Biochemist: Which surface does this minibinder cover on its target, the hypervirulence associated protein TUDOR domain-containing protein from Enterobacterales?

The target sequence is: MSQKEFAVGDEVTWTSQAQGYEREKTGTVVAVLKPHANFTNKHRESFPDLFKSAGVGYPRDEISYVVSVPQGKTGKAKPKHYWPRTSALKAAK

The 89-residue starting binder is: SAREEELMEILAEFSLTIKENARAAAQQPPSPEAEEQIRQGDEDFASYIRYLLRSYDSRLTARLLLQIAPQVAPRDARIIRRVVREEMQ

The two are predicted to dock like this:
Amino acid sequence: MSQKEFAVGDEVTWTSQAQGYEREKTGTVVAVLKPHANFTNKHRESFPDLFKSAGVGYPRDEISYVVSVPQGKTGKAKPKHYWPRTSALKAAK
Amino acid sequence: SAREEELMEILAEFSLTIKENARAAAQQPPSPEAEEQIRQGDEDFASYIRYLLRSYDSRLTARLLLQIAPQVAPRDARIIRRVVREEMQ
Repeated sequence: MSQKEFAVGDEVTWTSQAQGYEREKTGTVVAVLKPHANFTNKHRESFPDLFKSAGVGYPRDEISYVVSVPQGKTGKAKPKHYWPRTSALKAAK
Repeated sequence: SAREEELMEILAEFSLTIKENARAAAQQPPSPEAEEQIRQGDEDFASYIRYLLRSYDSRLTARLLLQIAPQVAPRDARIIRRVVREEMQ
């Protein structure tokens, strides 16, 4: 399978497990992490909610993406940020 | 050397990430999702330590990691020591 590459601004979708359900999430790429790159202070300032979860932040051995997902009925609530495994991401249609 | 300076900068950032992770773990309510995320984080943690040991001077990297170990949460320290032992035998 060809390696997936996305850019900031791309819309992506993936399935995640939540409370015993598989849920599809769709969002916009807001950061690209090169293999073995640490998150920067700017990343921590831009999406601090991501770093409230244990197990997040250790560099990965492949390119990866932070995804911003709109929240609330109108999408106007503060977005939530995720760092899904790159293999789970698909381009949104 | 330039490579040793690069390693020192990487380990400074790594130490910050370790501390942030320990804080998050202390504050996060338990759940199956949180436990899976922690497990995957531990795998990333161990894999990155192996990457550093294989990519930089392994003896220097091991020495610096073992200096970090007493400064982090016991759980994280155990992982550091285990991976260093495995890679350096």

Structural biologist: Mostly loops. The binder's first two helices lie against the target stretch from Ser53 to Arg60, and also reach target His36, Asn38, Arg44 and Arg85. Structures and outcomes alike are computed rather than measured, with each effect drawn from a comparison of predicted interfaces. Every mutant is built on, and judged against, the best design so far, the incumbent.

Biochemist: What does Gln40Trp/Gly41Trp/Phe45Trp/Tyr51Asn do in helix 2?

Structural biologist: It is predicted to be strongly deleterious. Originally, binder Phe45 rests on target Tyr58 and binder Tyr51 on target His36, while the other two positions only graze the surface. The mutant cannot be placed reliably on the target. Three tryptophans may be too bulky, but no single mutation can be blamed.

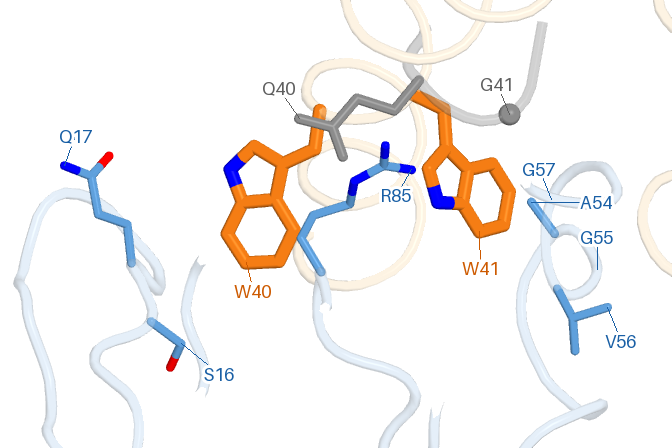
Gly41Trp and Gln40Trp near target Ala54 to Gly57 and Arg85, with old side chains gray, new ones orange and target residues blue. Only one of the repeated predictions is pictured each time, with dashes for its possible hydrogen bonds; some don't hold up in repeat predictions, and the text doesn't count them.

Biochemist: And Phe14Leu/Glu20Asp/Asn21Arg/Gln28Asp, in helix 1 and the following loop?

Structural biologist: That set is predicted to be deleterious. Binder Leu14 still meets target Tyr58, and Asp20 keeps the salt bridge to target Arg44. However, binder Asn21 hydrogen-bonds to the target backbone at Gly55 and Val56, and arginine retains only the Val56 bond. Binder Asp28, perhaps too short, gives up glutamine's bond to the backbone of target Ala54.

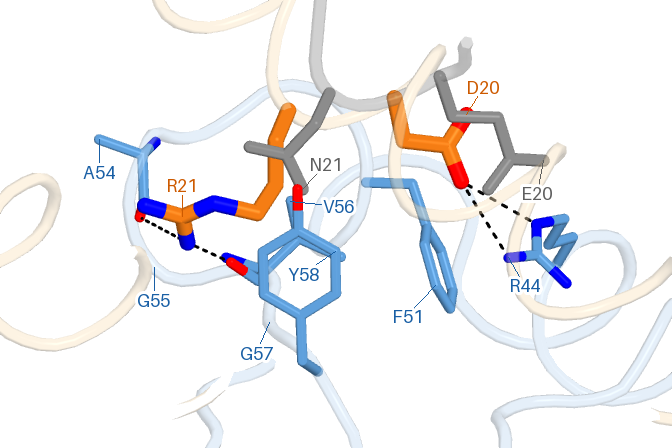
Asn21Arg and Glu20Asp with target Arg44, Phe51 and Ala54 to Tyr58.

Biochemist: How does Glu13Asn/Phe45Leu fare?

Structural biologist: The pair is predicted to be deleterious. Binder position 13 goes from lying against target Asn38 to skimming it, while Leu45 takes over phenylalanine's contact with target Tyr58. Other binder residues gain contact with that ring, but binder Ala24 leaves target Ala54, and binder Glu33 loses its bond to the backbone of target Gln19.

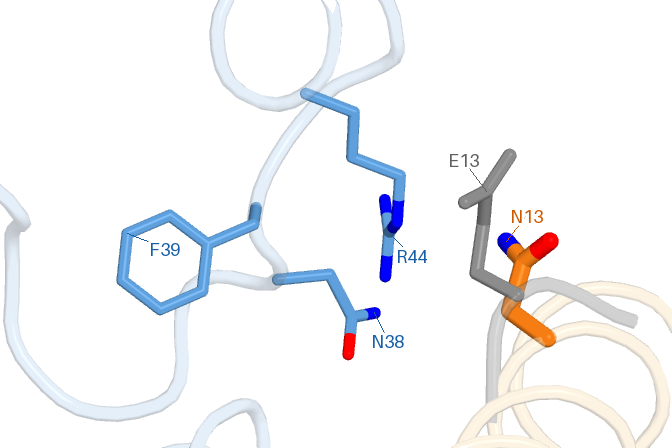
Glu13Asn beside target Asn38, Phe39 and Arg44.

Biochemist: What about Gln28Glu/Gln40Glu?

Structural biologist: This mutant is predicted to be beneficial and becomes the incumbent. In the binder's loop, Glu28 preserves the hydrogen bond to the backbone of target Ala54. In helix 2, Glu40 turns a glancing contact with target Arg85 into a salt bridge. That charge pairing plausibly outweighs losses such as the bond from binder Thr17 to target Arg44, although neither mutation is tested alone.

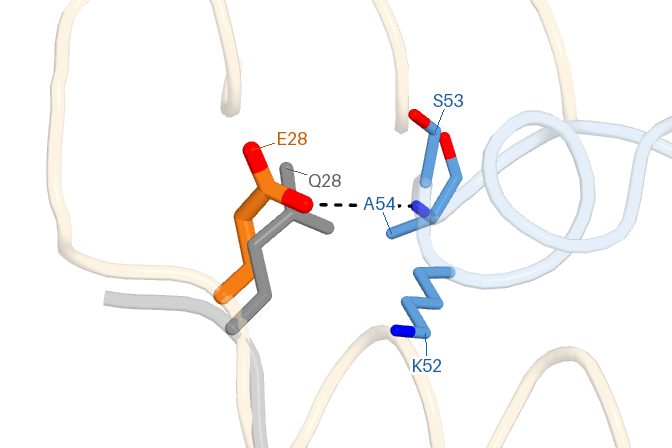
Gln28Glu beside target Lys52, Ser53 and Ala54.

Biochemist: On that background, what comes of Glu13Asn/Ile18Leu/Phe45Gln/Gln71Glu?

Structural biologist: The combination is predicted to be beneficial, so all four are carried forward. Binder Asn13 settles against target Asn38 and binder Leu18 against target Tyr58, where their predecessors make only faint contact. Binder Gln45 stays on Tyr58, and Glu71, in helix 3, has no lasting target contact. Closer packing may explain the gain. Glu13Asn also appears in a losing pair, so its own contribution is unclear.

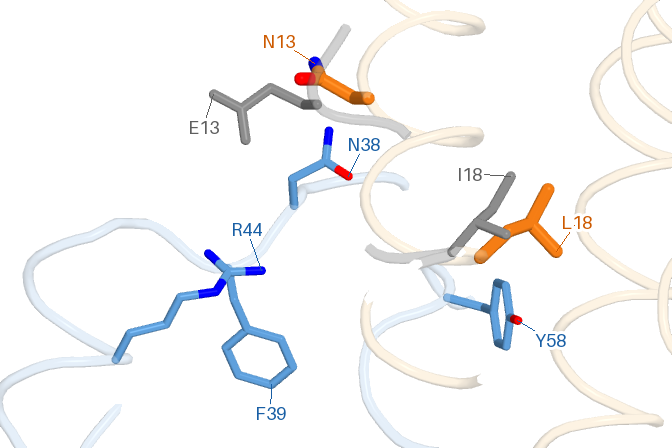
Glu13Asn and Ile18Leu with target Asn38, Phe39, Arg44 and Tyr58.

Biochemist: What happens with Asn21Leu/Gln37Phe/Asp44Glu/Tyr48Leu?

Structural biologist: It is predicted to be strongly deleterious, and no dependable arrangement of the complex emerges. In the incumbent, binder Asn21 bonds to the target backbone, binder Asp44 pairs with target Arg60 and Arg85, and binder Tyr48 covers target Pro59. Leucine's side chain cannot make asparagine's hydrogen bonds, and a longer acid might misplace the charge, but these effects cannot be separated.

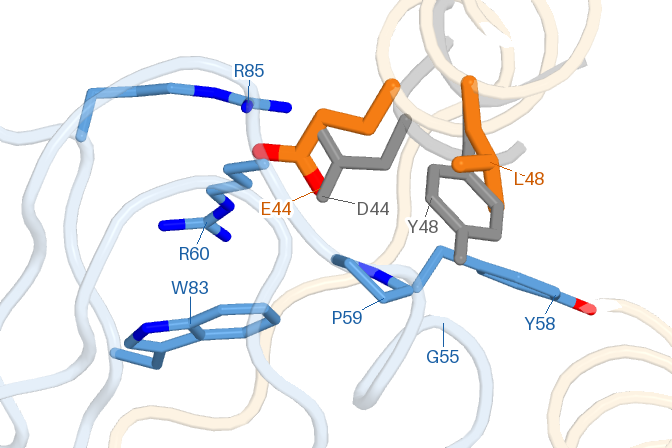
Asp44Glu and Tyr48Leu, overlaid on the earlier design's pose, with target Tyr58, Pro59, Arg60 and Arg85.

Biochemist: And Thr17Trp by itself?

Structural biologist: This mutation is predicted to be strongly deleterious. The helix 1 threonine fits against target Gly57 and Tyr58. Tryptophan keeps Gly57 but trades Tyr58 for target Arg44 and Phe51, and binder Glu20 loses its salt bridge to Arg44. The large ring probably intrudes on that charge pair.

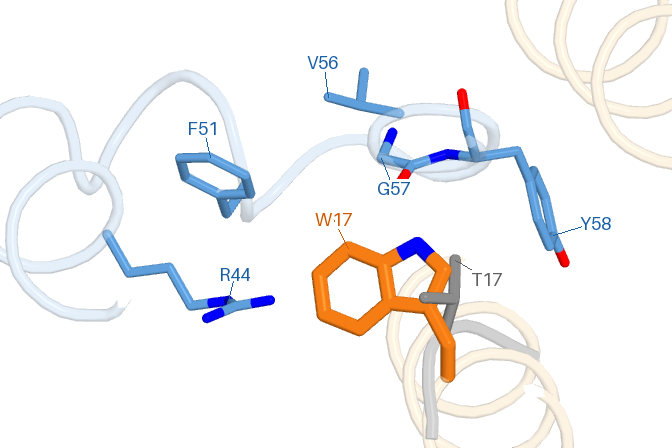
Thr17Trp among target Arg44, Phe51, Gly57 and Tyr58.

Biochemist: What is the effect of Leu18Asp/Glu28Ser/Gly41Glu/Glu43Tyr?

Structural biologist: Together they are predicted to be strongly deleterious. Binder Asp18 abandons target Tyr58, and binder Ser28 drops the bond to target Ala54. In helix 2, Glu41 only brushes Tyr58, and position 43 still has no stable partner. Binder Thr17 and Asn21 also come off Tyr58, suggesting that the packing around this ring loosens.

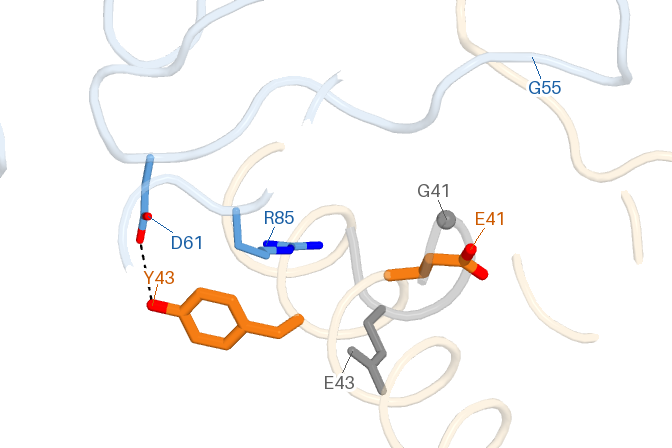
Gly41Glu and Glu43Tyr with target Gly55, Asp61 and Arg85.

Biochemist: How about Pro32Ser/Gln45Tyr, both in helix 2?

Structural biologist: That mutant is predicted to be strongly deleterious. Serine loses proline's contact with target Gln19, while tyrosine sits against target Tyr58, as glutamine does. Such modest contact changes do not explain so large a drop.

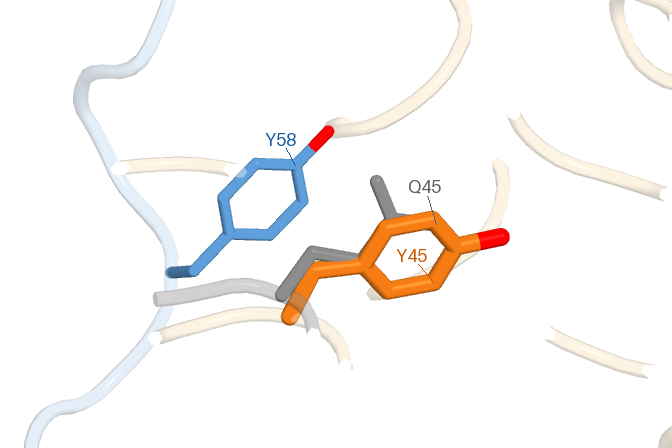
Gln45Tyr beside target Tyr58.

Biochemist: What does Gly41Asn do alone?

Structural biologist: It is predicted to be strongly deleterious. The binder's glycine lightly touches target Gly55 and Tyr58. Asparagine bonds to the backbone of target Ala54 and presses on Gly57 and Tyr58, but its neighbours pay. Binder Glu28 loses its own Ala54 bond, Thr17 leaves Gly57, and Asn21 switches a bond from Gly55 to Gly57. The added side chain seems to shift how the target loop is seated.

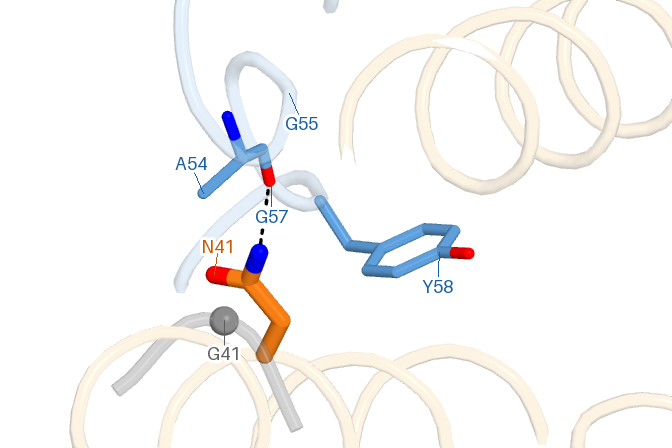
Gly41Asn with target Ala54, Gly55, Gly57 and Tyr58.

Biochemist: And Gln45Ile?

Structural biologist: Isoleucine there is predicted to be strongly deleterious. It contacts target Tyr58 as glutamine does, and binder Asn21 and Gln37 even gain contacts with the target loop. The contacts leave this result unexplained, though it shows that a more hydrophobic neighbour for an aromatic ring is not automatically favored.

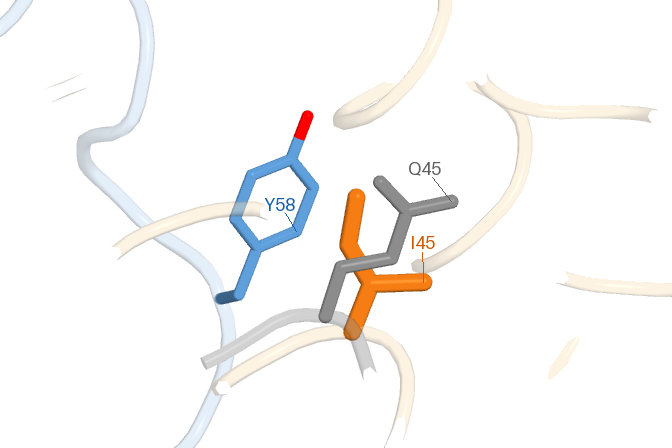
Gln45Ile beside target Tyr58.

Biochemist: Where does Gly41Ser come out?

Structural biologist: It is predicted to be deleterious, though less so than asparagine. Serine nestles against target Gly55 and Tyr58, and binder Tyr48 gains a hydrogen bond to target Asn38, but the backbone of binder Glu40 loses its bond to target Arg85. Even a small side chain may disturb how helix 2 lies.

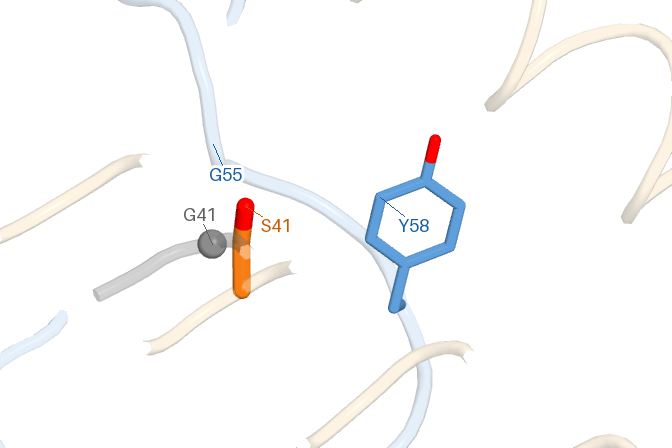
Gly41Ser with target Gly55 and Tyr58.

Biochemist: And Gly41Gln?

Structural biologist: Glutamine is predicted to be strongly deleterious. It leans on target Gly57 and Tyr58 and repeats asparagine's losses: binder Thr17 parts from target Gly57, and binder Asn21 and Glu28 lose their bonds to target Gly55 and Ala54, respectively. Limited room would account for all three single mutants here, with the smallest costing least.

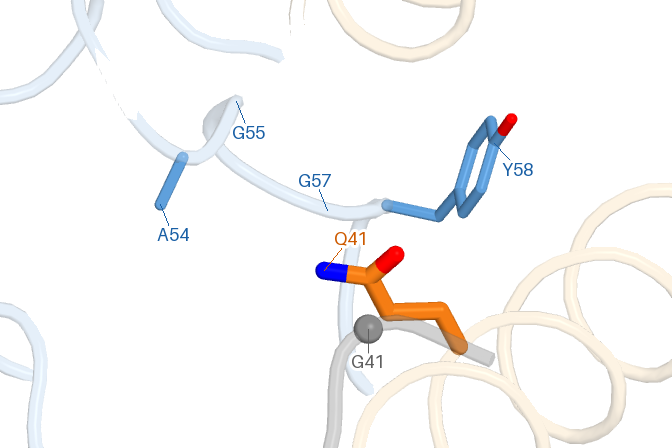
Gly41Gln with target Ala54, Gly55, Gly57 and Tyr58.

Biochemist: What follows from Phe14Trp/Pro32Asn?

Structural biologist: The pair is predicted to be strongly deleterious. Binder Phe14 rests on target Tyr58, whereas tryptophan only skims Tyr58 and Pro59. Binder Asn32 loses proline's contact with target Gln19, and the bond between the binder's Glu40 backbone and target Arg85 disappears. Either mutation could be responsible.

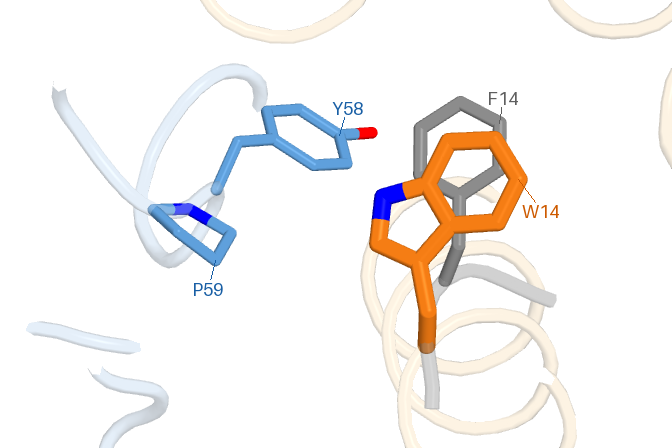
Phe14Trp beside target Tyr58 and Pro59.

Biochemist: How does Asn13Thr/Glu33Trp/Gln45Tyr/Tyr48Trp compare?

Structural biologist: It is predicted to be strongly deleterious. In the incumbent, binder Asn13, Gln45 and Tyr48 meet target Asn38, Tyr58 and Pro59, respectively, while Glu33 has no consistent partner. The mutant's position on the target is too uncertain to describe, so crowding by the larger rings is only a guess.

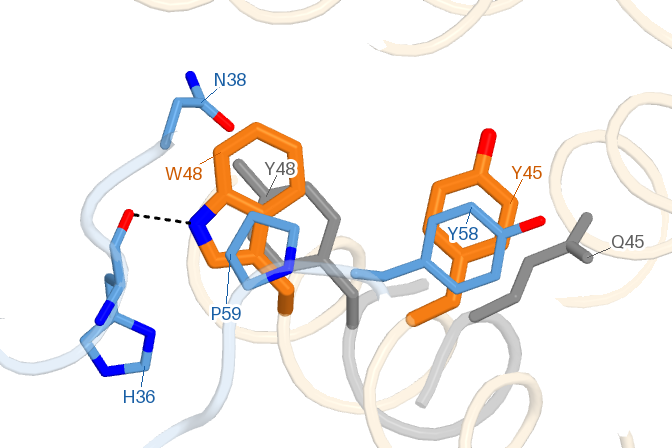
Tyr48Trp and Gln45Tyr with target His36, Asn38, Tyr58 and Pro59.

Biochemist: What about Leu18Pro?

Structural biologist: Proline is predicted to be strongly deleterious. It retains leucine's contact with target Tyr58, but binder Asn21 slips off that ring and binder Glu28 loses its bond to target Ala54. New salt bridges elsewhere do not compensate. Proline lacks the backbone amide hydrogen that helices rely on, so it probably distorts helix 1.

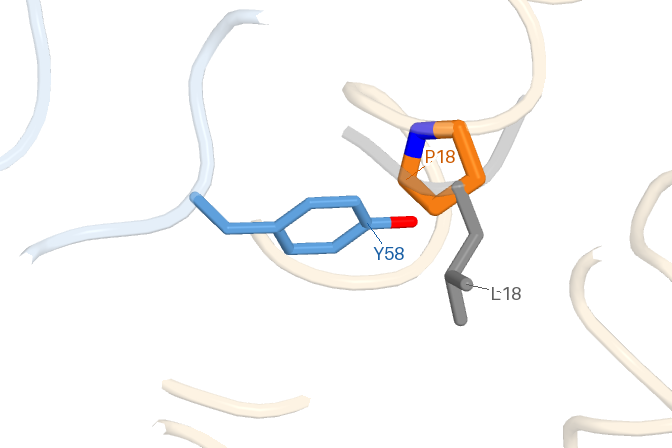
Leu18Pro beside target Tyr58.

Biochemist: And Phe14Trp/Tyr51Thr?

Structural biologist: This mutant is predicted to be strongly deleterious. Here binder Trp14 does lie against target Tyr58 and Pro59, but Thr51 hardly reaches target His36, tyrosine's partner. Binder Thr17 gains hydrogen bonds, while binder Glu20 loses its salt bridge to target Arg44 and Glu28 its bond to target Ala54. Both mutants carrying Trp14 fare badly, which casts suspicion on it without isolating it.

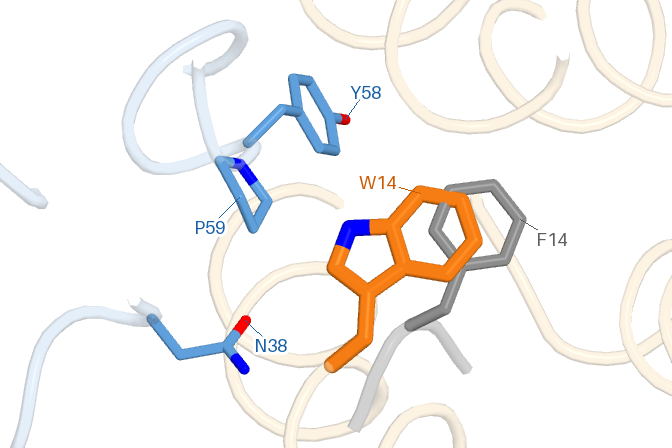
Phe14Trp with target Asn38, Tyr58 and Pro59.

Biochemist: What does Ile10Arg do?

Structural biologist: It is predicted to be beneficial and joins the incumbent. The helix 1 isoleucine makes no sustained contact with the target, whereas arginine hydrogen-bonds to the backbone of target His36. Its long side chain, tipped with hydrogen-bond donors, appears to extend the interface without displacing existing contacts.

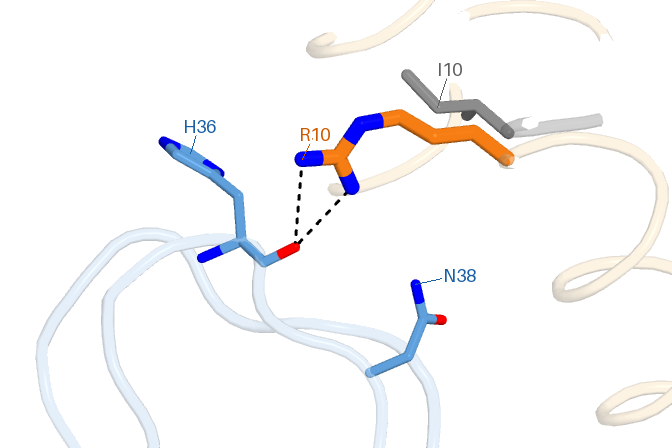
Ile10Arg beside target His36 and Asn38.

Biochemist: Which design is best overall?

Structural biologist: The one carrying Ile10Arg/Glu13Asn/Ile18Leu/Gln28Glu/Gln40Glu/Phe45Gln/Gln71Glu. It is predicted to be far better than the starting binder, and its interface is modelled with confidence.

Its sequence is: SAREEELMERLANFSLTLKENARAAAQEPPSPEAEEQIREGDEDQASYIRYLLRSYDSRLTARLLLQIAPEVAPRDARIIRRVVREEMQ

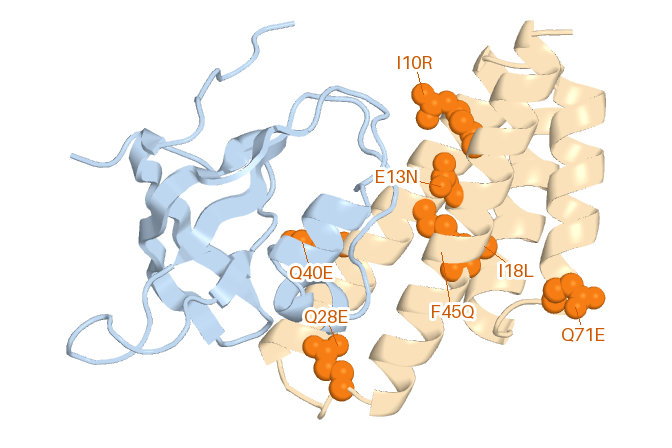
The whole final complex, with the target pale blue, the binder pale orange and side chains that differ from the start as orange spheres.

Biochemist: So what does this target want from a binder?

Structural biologist: The predictions favor a close fit around target Tyr58, supplied by binder Phe14, Thr17, Leu18, Asn21, Asp44 and Gln45, with glycine at 41 apparently leaving room for the target loop. They also favor polar side chains that reach exposed target backbone: Asn21 to Gly55 and Val56, Glu28 to Ala54, and Arg10 to His36, the only gain traced to a single mutation.

Acidic binder residues suit the surrounding positive charges. In the final model, Glu20 pairs with target Arg44, Glu33 with target Lys25, Glu43 with target Arg85, and Asp44 with target Arg60 and Arg85. Binder Glu40 now holds Arg85 through its backbone, and binder Tyr48 and Tyr51 cover target Pro59 and His36.

In the binder, the predictions argue against adding a side chain at 41, or placing tryptophan at 17, proline at 18 or isoleucine at 45. Less certainly, since these occur only in combinations, they disfavor larger rings at 14, 45 and 48 and the replacement of Pro32. A new contact tends to be a poor trade when it costs established hydrogen bonds or salt bridges.